# Side-chain swaps in a nanobody against a Thiocystis PilZ domain-containing protein

The target is a PilZ domain-containing protein from Thiocystis.

Target sequence: MDHRLGQRVDITLPVRLRFQDQTNHSGFTVNVGRGGMFVETRAPVPAHGCVEVQIALDLSAGGQDILLSAFVVHRFGSGLGLMFRDLDASNGQMIENLLIQFG

Starting nanobody: QVQLVESGGGLVQAGGSLRLSCAASESLSRFEDMGWFRQAPGPEREFVATIFLDLGRTYYRNSVKGRFTISRDNAKNTVYLQMNNMKPEDTAVYYCAADLPGSTSWFNDYEYWGQGTQVTVSS

In silico complex, binder last:
Amino acid sequence: MDHRLGQRVDITLPVRLRFQDQTNHSGFTVNVGRGGMFVETRAPVPAHGCVEVQIALDLSAGGQDILLSAFVVHRFGSGLGLMFRDLDASNGQMIENLLIQFG
Amino acid sequence: QVQLVESGGGLVQAGGSLRLSCAASESLSRFEDMGWFRQAPGPEREFVATIFLDLGRTYYRNSVKGRFTISRDNAKNTVYLQMNNMKPEDTAVYYCAADLPGSTSWFNDYEYWGQGTQVTVSS
């Protein structure tokens, strides 16, 4: 049982990671859970461990994306483990919907 | 200044194929990702496909999966969109877009855009 994050679903979605220096880095999700996710990216480990994350649910114009803050909690190879910092109710519901749809 | 030039648009019958090209004025190795968007008559430009150039991964709008393929030719600094089994709803102006590493842009707000190429699919 994954005590860190609860249920995780294996899903591939595009992400952008914005570091504190305002640079964006591209990647894609490997799995997503209620409290965090694992992202494959060639981005370096950021100097500041908090990043902003865009998870693209619908890349169409005006599409709904999940925009949230996360801590980088570990790195495995080309992946970063992220723990969500503060989910508001809207983002929490969007994550929950992903878990239902792909879980 | 990065410049992107689309070509290959035109008129095609439903079920037909076209290949769009996006020639970049810079080496493709300088870009983080490049993608194709389209705008039909209506309110908003929509995502079609993207290629993450450093990861070598691709992502597609669901309605085009299996019909469209994004690819690249690094020697020609060109990204392609192969469009097969085209449908009238694919009619749009198609735009190529790109971001550099370290861009401040989010998805759907890319830094560089081409002028667009018209694609019309007749029934």
């Amino acid at each position: 049982m994954d005590h860190r994050l609860g249920q995780r679903v294996d899903i591939t979605l595009p992400v952008r990671l914005r570091f504190q220096d305002q640079t964006n880095h591209s990647g894609f999700t490997v799995n997503v859970g209620r409290g965090g996710m694992f992202v494959e990216t060639r981005a370096p480990v950021p100097a500041h461990g908090c990043v902003e994350v865009q998870i693209a649910l619908d890349l169409s114009a005006g599409g709904q994306d999940i925009l949230l803050s996360a801590f980088v909690v570990h790195r495995f190879g080309s992946g970063l483990g992220l723990m969500f910092r503060d989910l508001d109710a809207s983002n929490g519901q969007m994550i929950e919907n992903l878990l239902i749809q792909f879980g | 200044q990065v410049q992107l030039v689309e070509s290959g648009g035109g008129l095609v019958q439903a079920g037909g194929s076209l290949r769009l090209s996006c020639a970049a004025s810079e080496s493709l190795s300088r870009f983080e990702d490049m993608g194709w968007f389209r705008q039909a008559p209506g309110p908003e430009r929509e995502f079609v496909a993207t290629i993450f150039l450093d990861l070598g991964r691709t992502y597609y709008r669901n309605s085009v999966k299996g019909r469209f393929t994004i690819s690249r030719d690094n020697a020609k600094n060109t990204v392609y969109l192969q469009m097969n089994n085209m449908k009238p709803e694919d009619t749009a102006v198609y735009y190529c877009a790109a971001d550099l590493p370290g861009s401040t842009s989010w998805f759907n707000d890319y830094e560089y855009w081409g002028q667009g190429t018209q694609v019309t699919v007749s029934s």

All structures and effects described here come from computation, not from experiment.

1. The swap D99A, in the nanobody's CDR3, is predicted to boost binding. D99 forms a salt bridge with target R16, whereas alanine only grazes that residue. Binder D33 also pairs with R16, so a second carboxylate may add too little to repay the cost of burying it, and a small neutral side chain may fit better. This variant becomes the parent, the design on which further swaps are made.

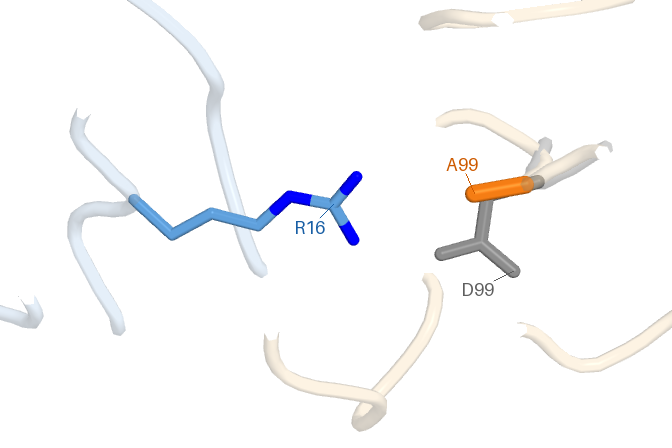
D99A beside target R16, with the old side chain in gray, the new one in orange and the target in blue. Dashes in these pictures mark polar contacts in a single prediction; some don't hold up in repeat predictions, and the text doesn't count them.

2. Combining T58E and Y59G in CDR2 with T104K in CDR3 is predicted to diminish binding. In the parent, T58 brushes target F28, Y59 rests against target P14 and F28, and T104 makes backbone hydrogen bonds with target R18 and N24. The variant cannot be placed reliably on the target. Losing the tyrosine ring from a nonpolar patch is a plausible cause, though either new charge could contribute. The parent is kept.

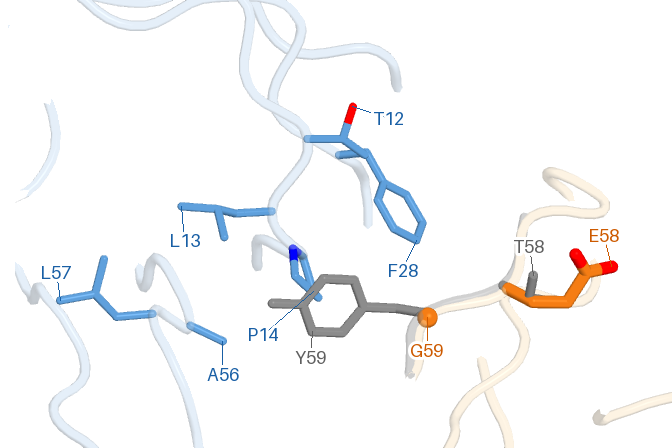
Y59G and T58E laid onto the parent's pose, near target L13, P14 and F28.

3. E32H in CDR1, with D54W and R57L in CDR2, is predicted to diminish binding sharply. The parent's E32 hydrogen-bonds to target S26, D54 forms a salt bridge with target R42, and R57 pairs with target E40 while lying against F28. No dependable pose emerges for the variant, which is dropped. Tryptophan and leucine cannot form those salt bridges, so lost charge pairing may be part of the problem.

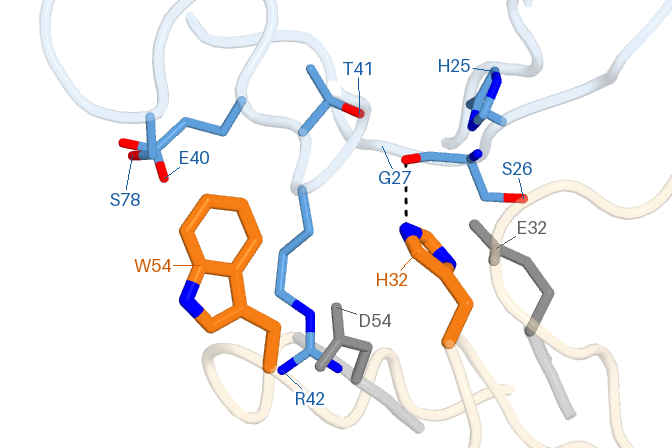
D54W and E32H, with target residues including S26, E40 and R42.

4. A large boost in binding is predicted for F52V in CDR2 together with P101K and S105T in CDR3. Valine keeps the phenylalanine's contacts with target S26 and F28 but gives up P14. Position 101 has no lasting contact before or after, and T105 retains the backbone hydrogen bonds with target R16 and N24. Elsewhere, binder D33 gains a hydrogen bond to target S26, framework E44 meets target A61 and binder T104 meets target Q22, while binder F107 loses target A56. The smaller valine may let its neighbors settle closer, but no swap can be credited alone. All three are carried forward.

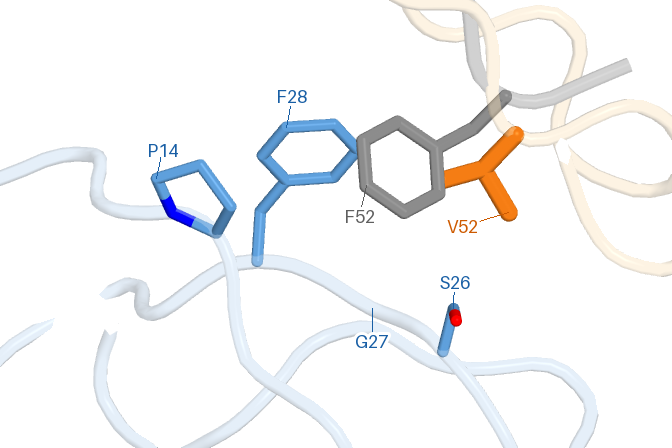
F52V beside target P14, S26, G27 and F28.

5. With T58F in CDR2 and S103T and F107Y in CDR3, predicted binding diminishes greatly. The parent's T58 only skims target F28, and S103 pairs backbone to backbone with target N24. Binder F107 nestles among target P14, V15, R16, Q54 and L59, a partly nonpolar site that may not accommodate tyrosine's hydroxyl. That remains an inference, since the variant has no trustworthy pose. The parent stands.

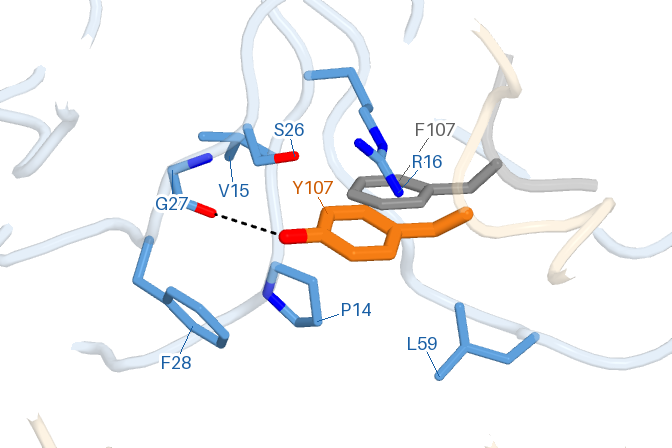
F107Y, with target residues including P14, V15, R16 and L59.

6. The single CDR1 swap D33H is predicted to diminish binding severely. Aspartate makes a salt bridge with target R16 and a hydrogen bond to target S26; with histidine, the nanobody's placement becomes uncertain. Histidine is bulkier and mostly neutral, so it probably cannot serve as the arginine's partner, a role that may matter more now that binder position 99 is alanine. D33 stays.

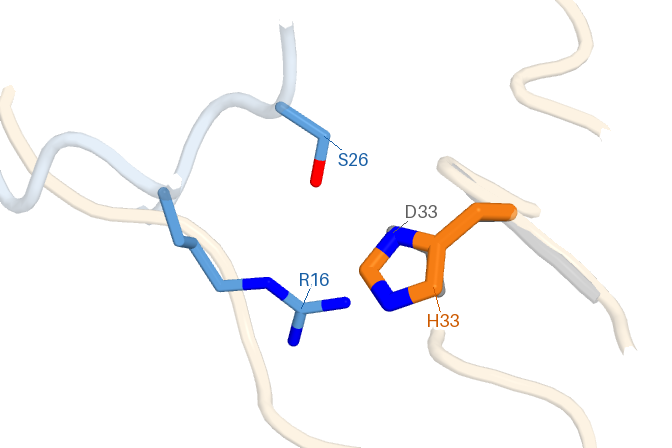
D33H laid onto the parent's pose, beside target R16 and S26.

7. F31I in CDR1, joined by L100R and N108P in CDR3, is predicted to boost binding. Positions 31 and 100 make no consistent target contact in either design. N108 has only glancing contacts with target Q54, L59, S60, G63 and D65, whereas proline sits against S60. Binder Y59 also reaches target L13, T105 adds a hydrogen bond to target R16 and W106 meets target N24, although T104 loses target Q22. Proline may stiffen CDR3 in a useful shape, but indirect effects of the other swaps cannot be excluded. This variant is the new parent.

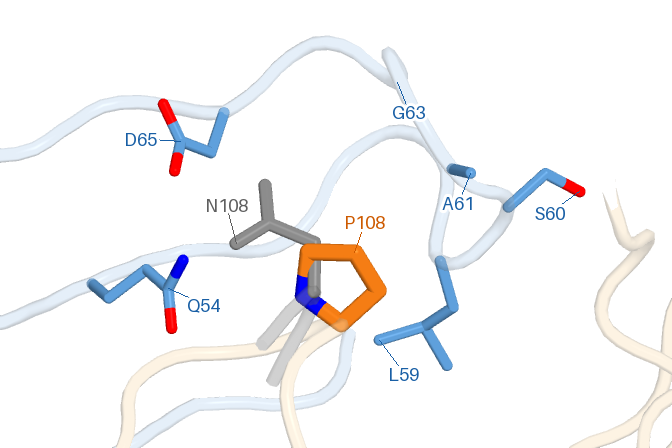
N108P, with target residues including Q54, L59, S60 and D65.

8. The variant carrying D54W in CDR2 and G102I and F107Y in CDR3 is predicted to bind far more weakly. In the parent, D54 leans on target R42, G102 grazes target T23, and F107 fills the site around target P14, V15 and A56. All three swaps add bulk, and isoleucine also restricts a backbone that glycine leaves flexible. Crowding is a reasonable guess, with no reliable pose to confirm it. The swaps are discarded.

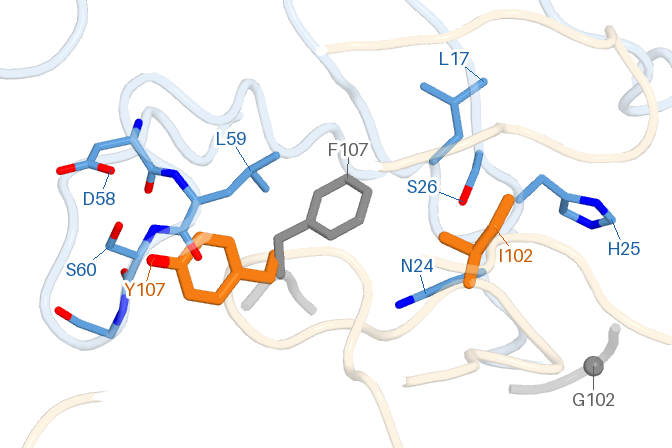
F107Y and G102I laid onto the parent's pose, with target residues including N24, H25, L59 and S60.

9. Y59Q in CDR2, plus S103A and F107D in CDR3, is predicted to diminish binding steeply. The parent's Y59 covers target L13, P14, F28 and L59, and F107 shares P14 and L59 with it. Alanine could in principle keep the backbone pairing of S103 with target N24, so suspicion falls more on trading two aromatic rings for polar groups at a nonpolar surface. The variant's own contacts are unresolved, and the parent is retained.

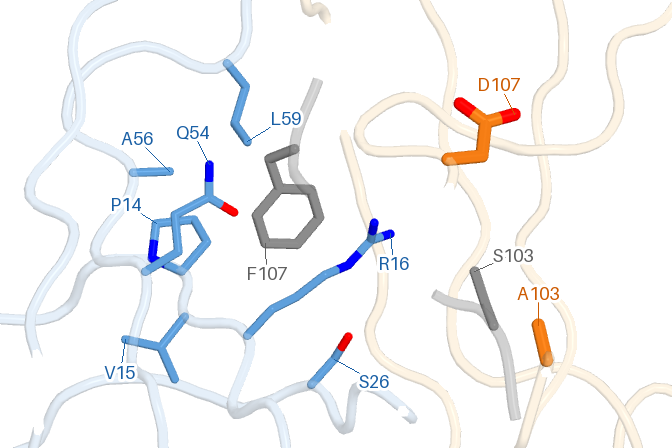
F107D and S103A laid onto the parent's pose, near target P14, V15, R16, Q54 and L59.

10. Binding is expected to diminish greatly with Y59M in CDR2 and T104S and W106D in CDR3. The parent's W106 spreads across target R16, R18, N24, E52, Q54 and L67. Aspartate might seem a match for the arginines, but it lacks the broad face of tryptophan and could be repelled by target E52. Methionine also removes the ring at binder position 59, while serine could preserve the backbone bond of T104 with target R18. No credible pose separates these effects, and the variant is set aside.

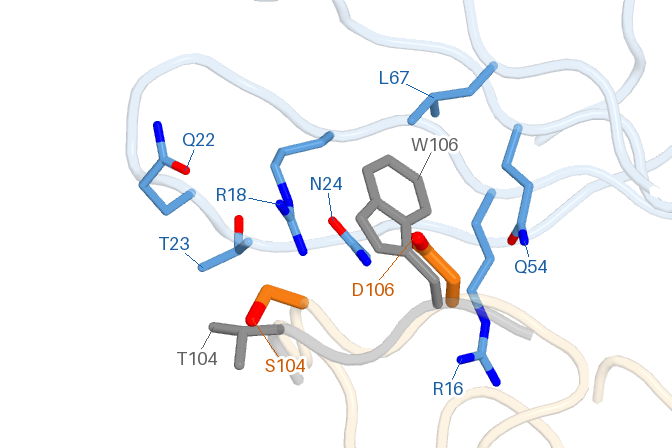
W106D and T104S laid onto the parent's pose, near target R16, R18, N24, Q54 and L67.

11. On its own, D33F in CDR1 is predicted to diminish binding sharply. Phenylalanine lies against target R16 but supplies neither the salt bridge nor the hydrogen bond to target S26. The nanobody shifts, and its E32, E44 and D54 lose their packing against target H25, A61 and R42, respectively. Taken with D33H, this suggests that a ring beside R16 cannot replace a small acidic side chain. The parent keeps D33.

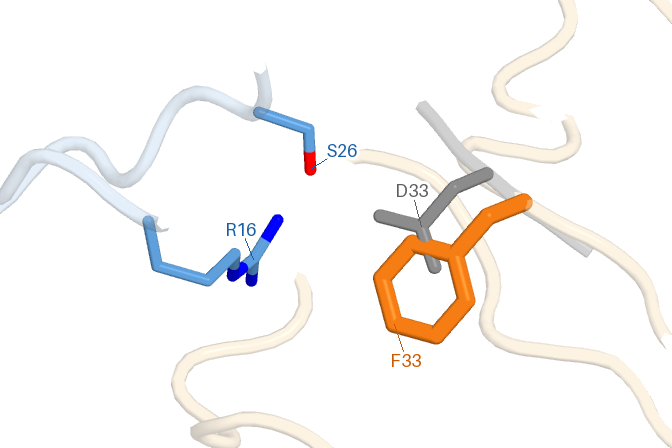
D33F beside target R16 and S26.

12. Swapping in E32S in CDR1 and D54Y and R57F in CDR2 brings a large predicted loss of binding. The parent's E32 touches target H25 and hydrogen-bonds to the backbone of target S26, D54 contacts target R42, and R57 engages target F28 and E40. Phenylalanine might still meet F28 but cannot pair with E40, and serine may be too short to reach S26. The pose is too uncertain to check either idea, and nothing is carried forward.

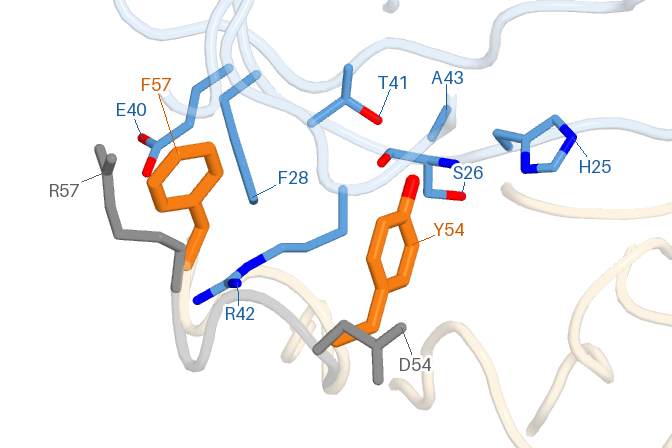
R57F and D54Y laid onto the parent's pose, near target F28, E40 and R42.

13. D54S alone, in CDR2, is predicted to diminish binding greatly. D54 rests against target R42, with which it forms a salt bridge in an earlier parent, and the serine variant finds no well-defined pose. Attraction to the arginine may therefore still matter, or aspartate may help shape the CDR2 turn. Losing D54 could also have contributed to the results with D54W and D54Y. Aspartate is retained.

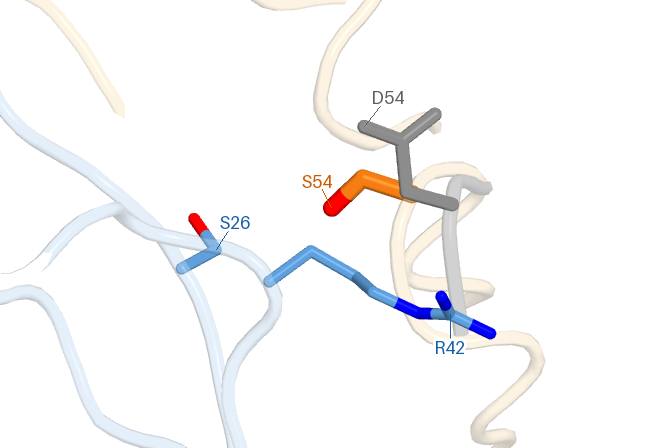
D54S laid onto the parent's pose, with target S26 and R42.

14. L55V in CDR2, combined with T104D and W106D in CDR3, is predicted to diminish binding severely. L55 spans target F28, E40, T41 and R42, but the shorter valine scarcely reaches R42. D104 loses the backbone bond with target R18, and D106 keeps only a faint touch on target N24. The pose shifts: binder F47 picks up target P14 and F28, and binder T50 meets F28, while binder E32 leaves target H25 and S26. The new contacts apparently cannot offset the losses in both edited loops, so the parent stands.

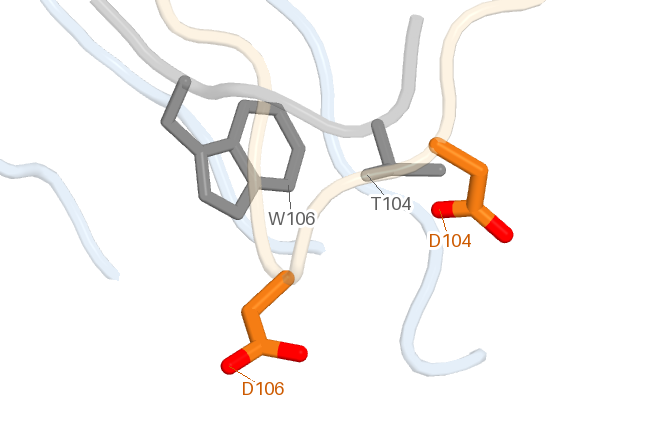
W106D and T104D, with the parent laid onto the variant's pose and no target residue near enough to draw.

15. For A99L in CDR3, the prediction is greatly diminished binding. Alanine only just reaches target R16, and with leucine the nanobody has no reliable placement. Since alanine outperforms both aspartate and leucine, limited space is a likelier explanation than a preference for hydrophobic groups. A99 stays.

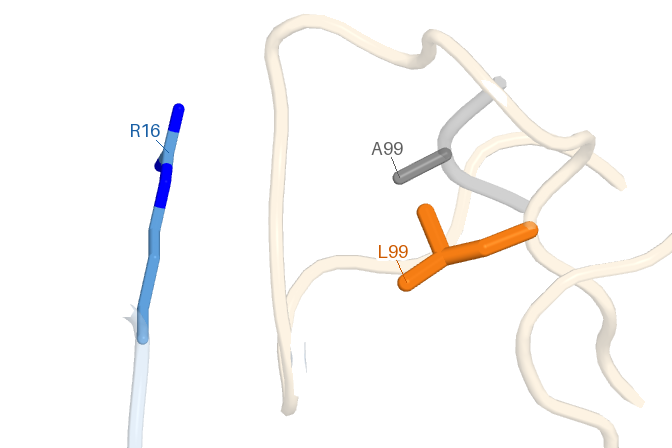
A99L beside target R16.

16. Y59D in CDR2, with G102E and T104V in CDR3, is predicted to diminish binding sharply. D59 still meets target P14 and F28 but loses L13 and L59. E102 brushes target Q22 in place of T23, and V104 keeps the backbone bond with target R18 while adding contact with Q22. Elsewhere, binder E44 loses target A61, W106 loses target N24, and D109 loses a backbone hydrogen bond with target R16. Placing a charge on the nonpolar patch may be costly, though the swaps are not tested separately. The parent is kept.

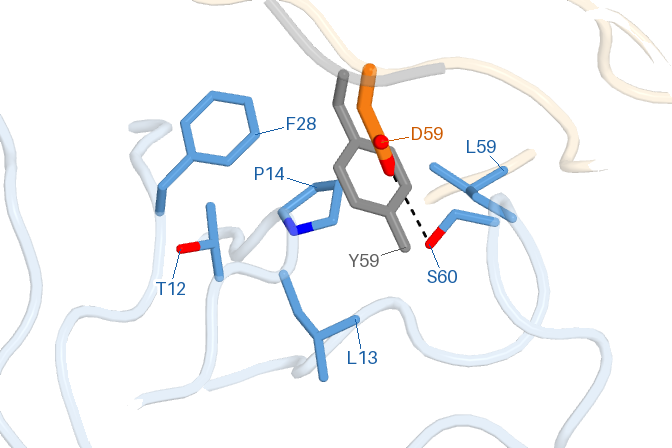
Y59D, with target residues including L13, P14, F28 and L59.

The best design overall is variant 7, which carries F31I, F52V, D99A, L100R, P101K, S105T and N108P. It is predicted to bind far better than the starting nanobody, and its interface is modelled with confidence.

Final nanobody: QVQLVESGGGLVQAGGSLRLSCAASESLSRIEDMGWFRQAPGPEREFVATIVLDLGRTYYRNSVKGRFTISRDNAKNTVYLQMNNMKPEDTAVYYCAAARKGSTTWFPDYEYWGQGTQVTVSS

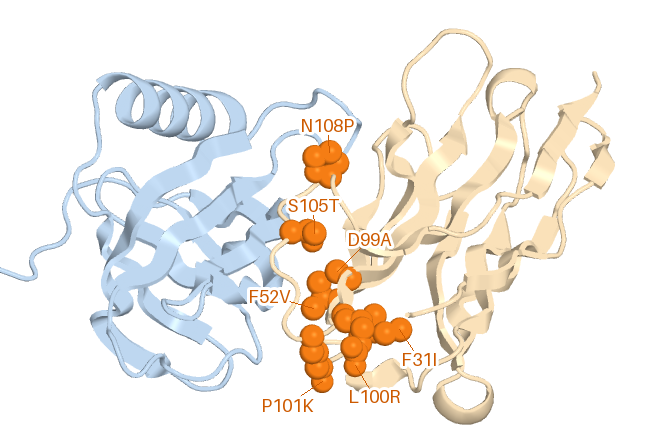
The final complex, with the target in pale blue, the nanobody in pale orange and the side chains that differ from the start as orange spheres.

Against this target, the predictions favor large aromatic and nonpolar side chains over the exposed strands. Binder Y59 covers target L13, P14 and F28, L55 lies between target F28 and R42, W106 spans target R16 and R18, and F107 sits by target V15, A56 and L59. Every variant that replaces one of these fares worse, although always alongside other swaps.

They also favor matched charges: binder D33 at target R16, D54 near target R42, and R57 at target E40. Single swaps make the case strongest for the two aspartates. Hydrogen bonds involving the backbone complete the modelled interface, linking binder E32 to target S26 and binder residues 103 to 105 to target R16, R18 and N24.

Binder position 99 is favored small, while V52, T105 and P108 belong to combinations predicted to boost binding. The predictions argue against rings at 33, loss of the acid at 54 and bulk at 99, and, less directly, against acidic or other more polar replacements for the aromatic residues at 59, 106 and 107.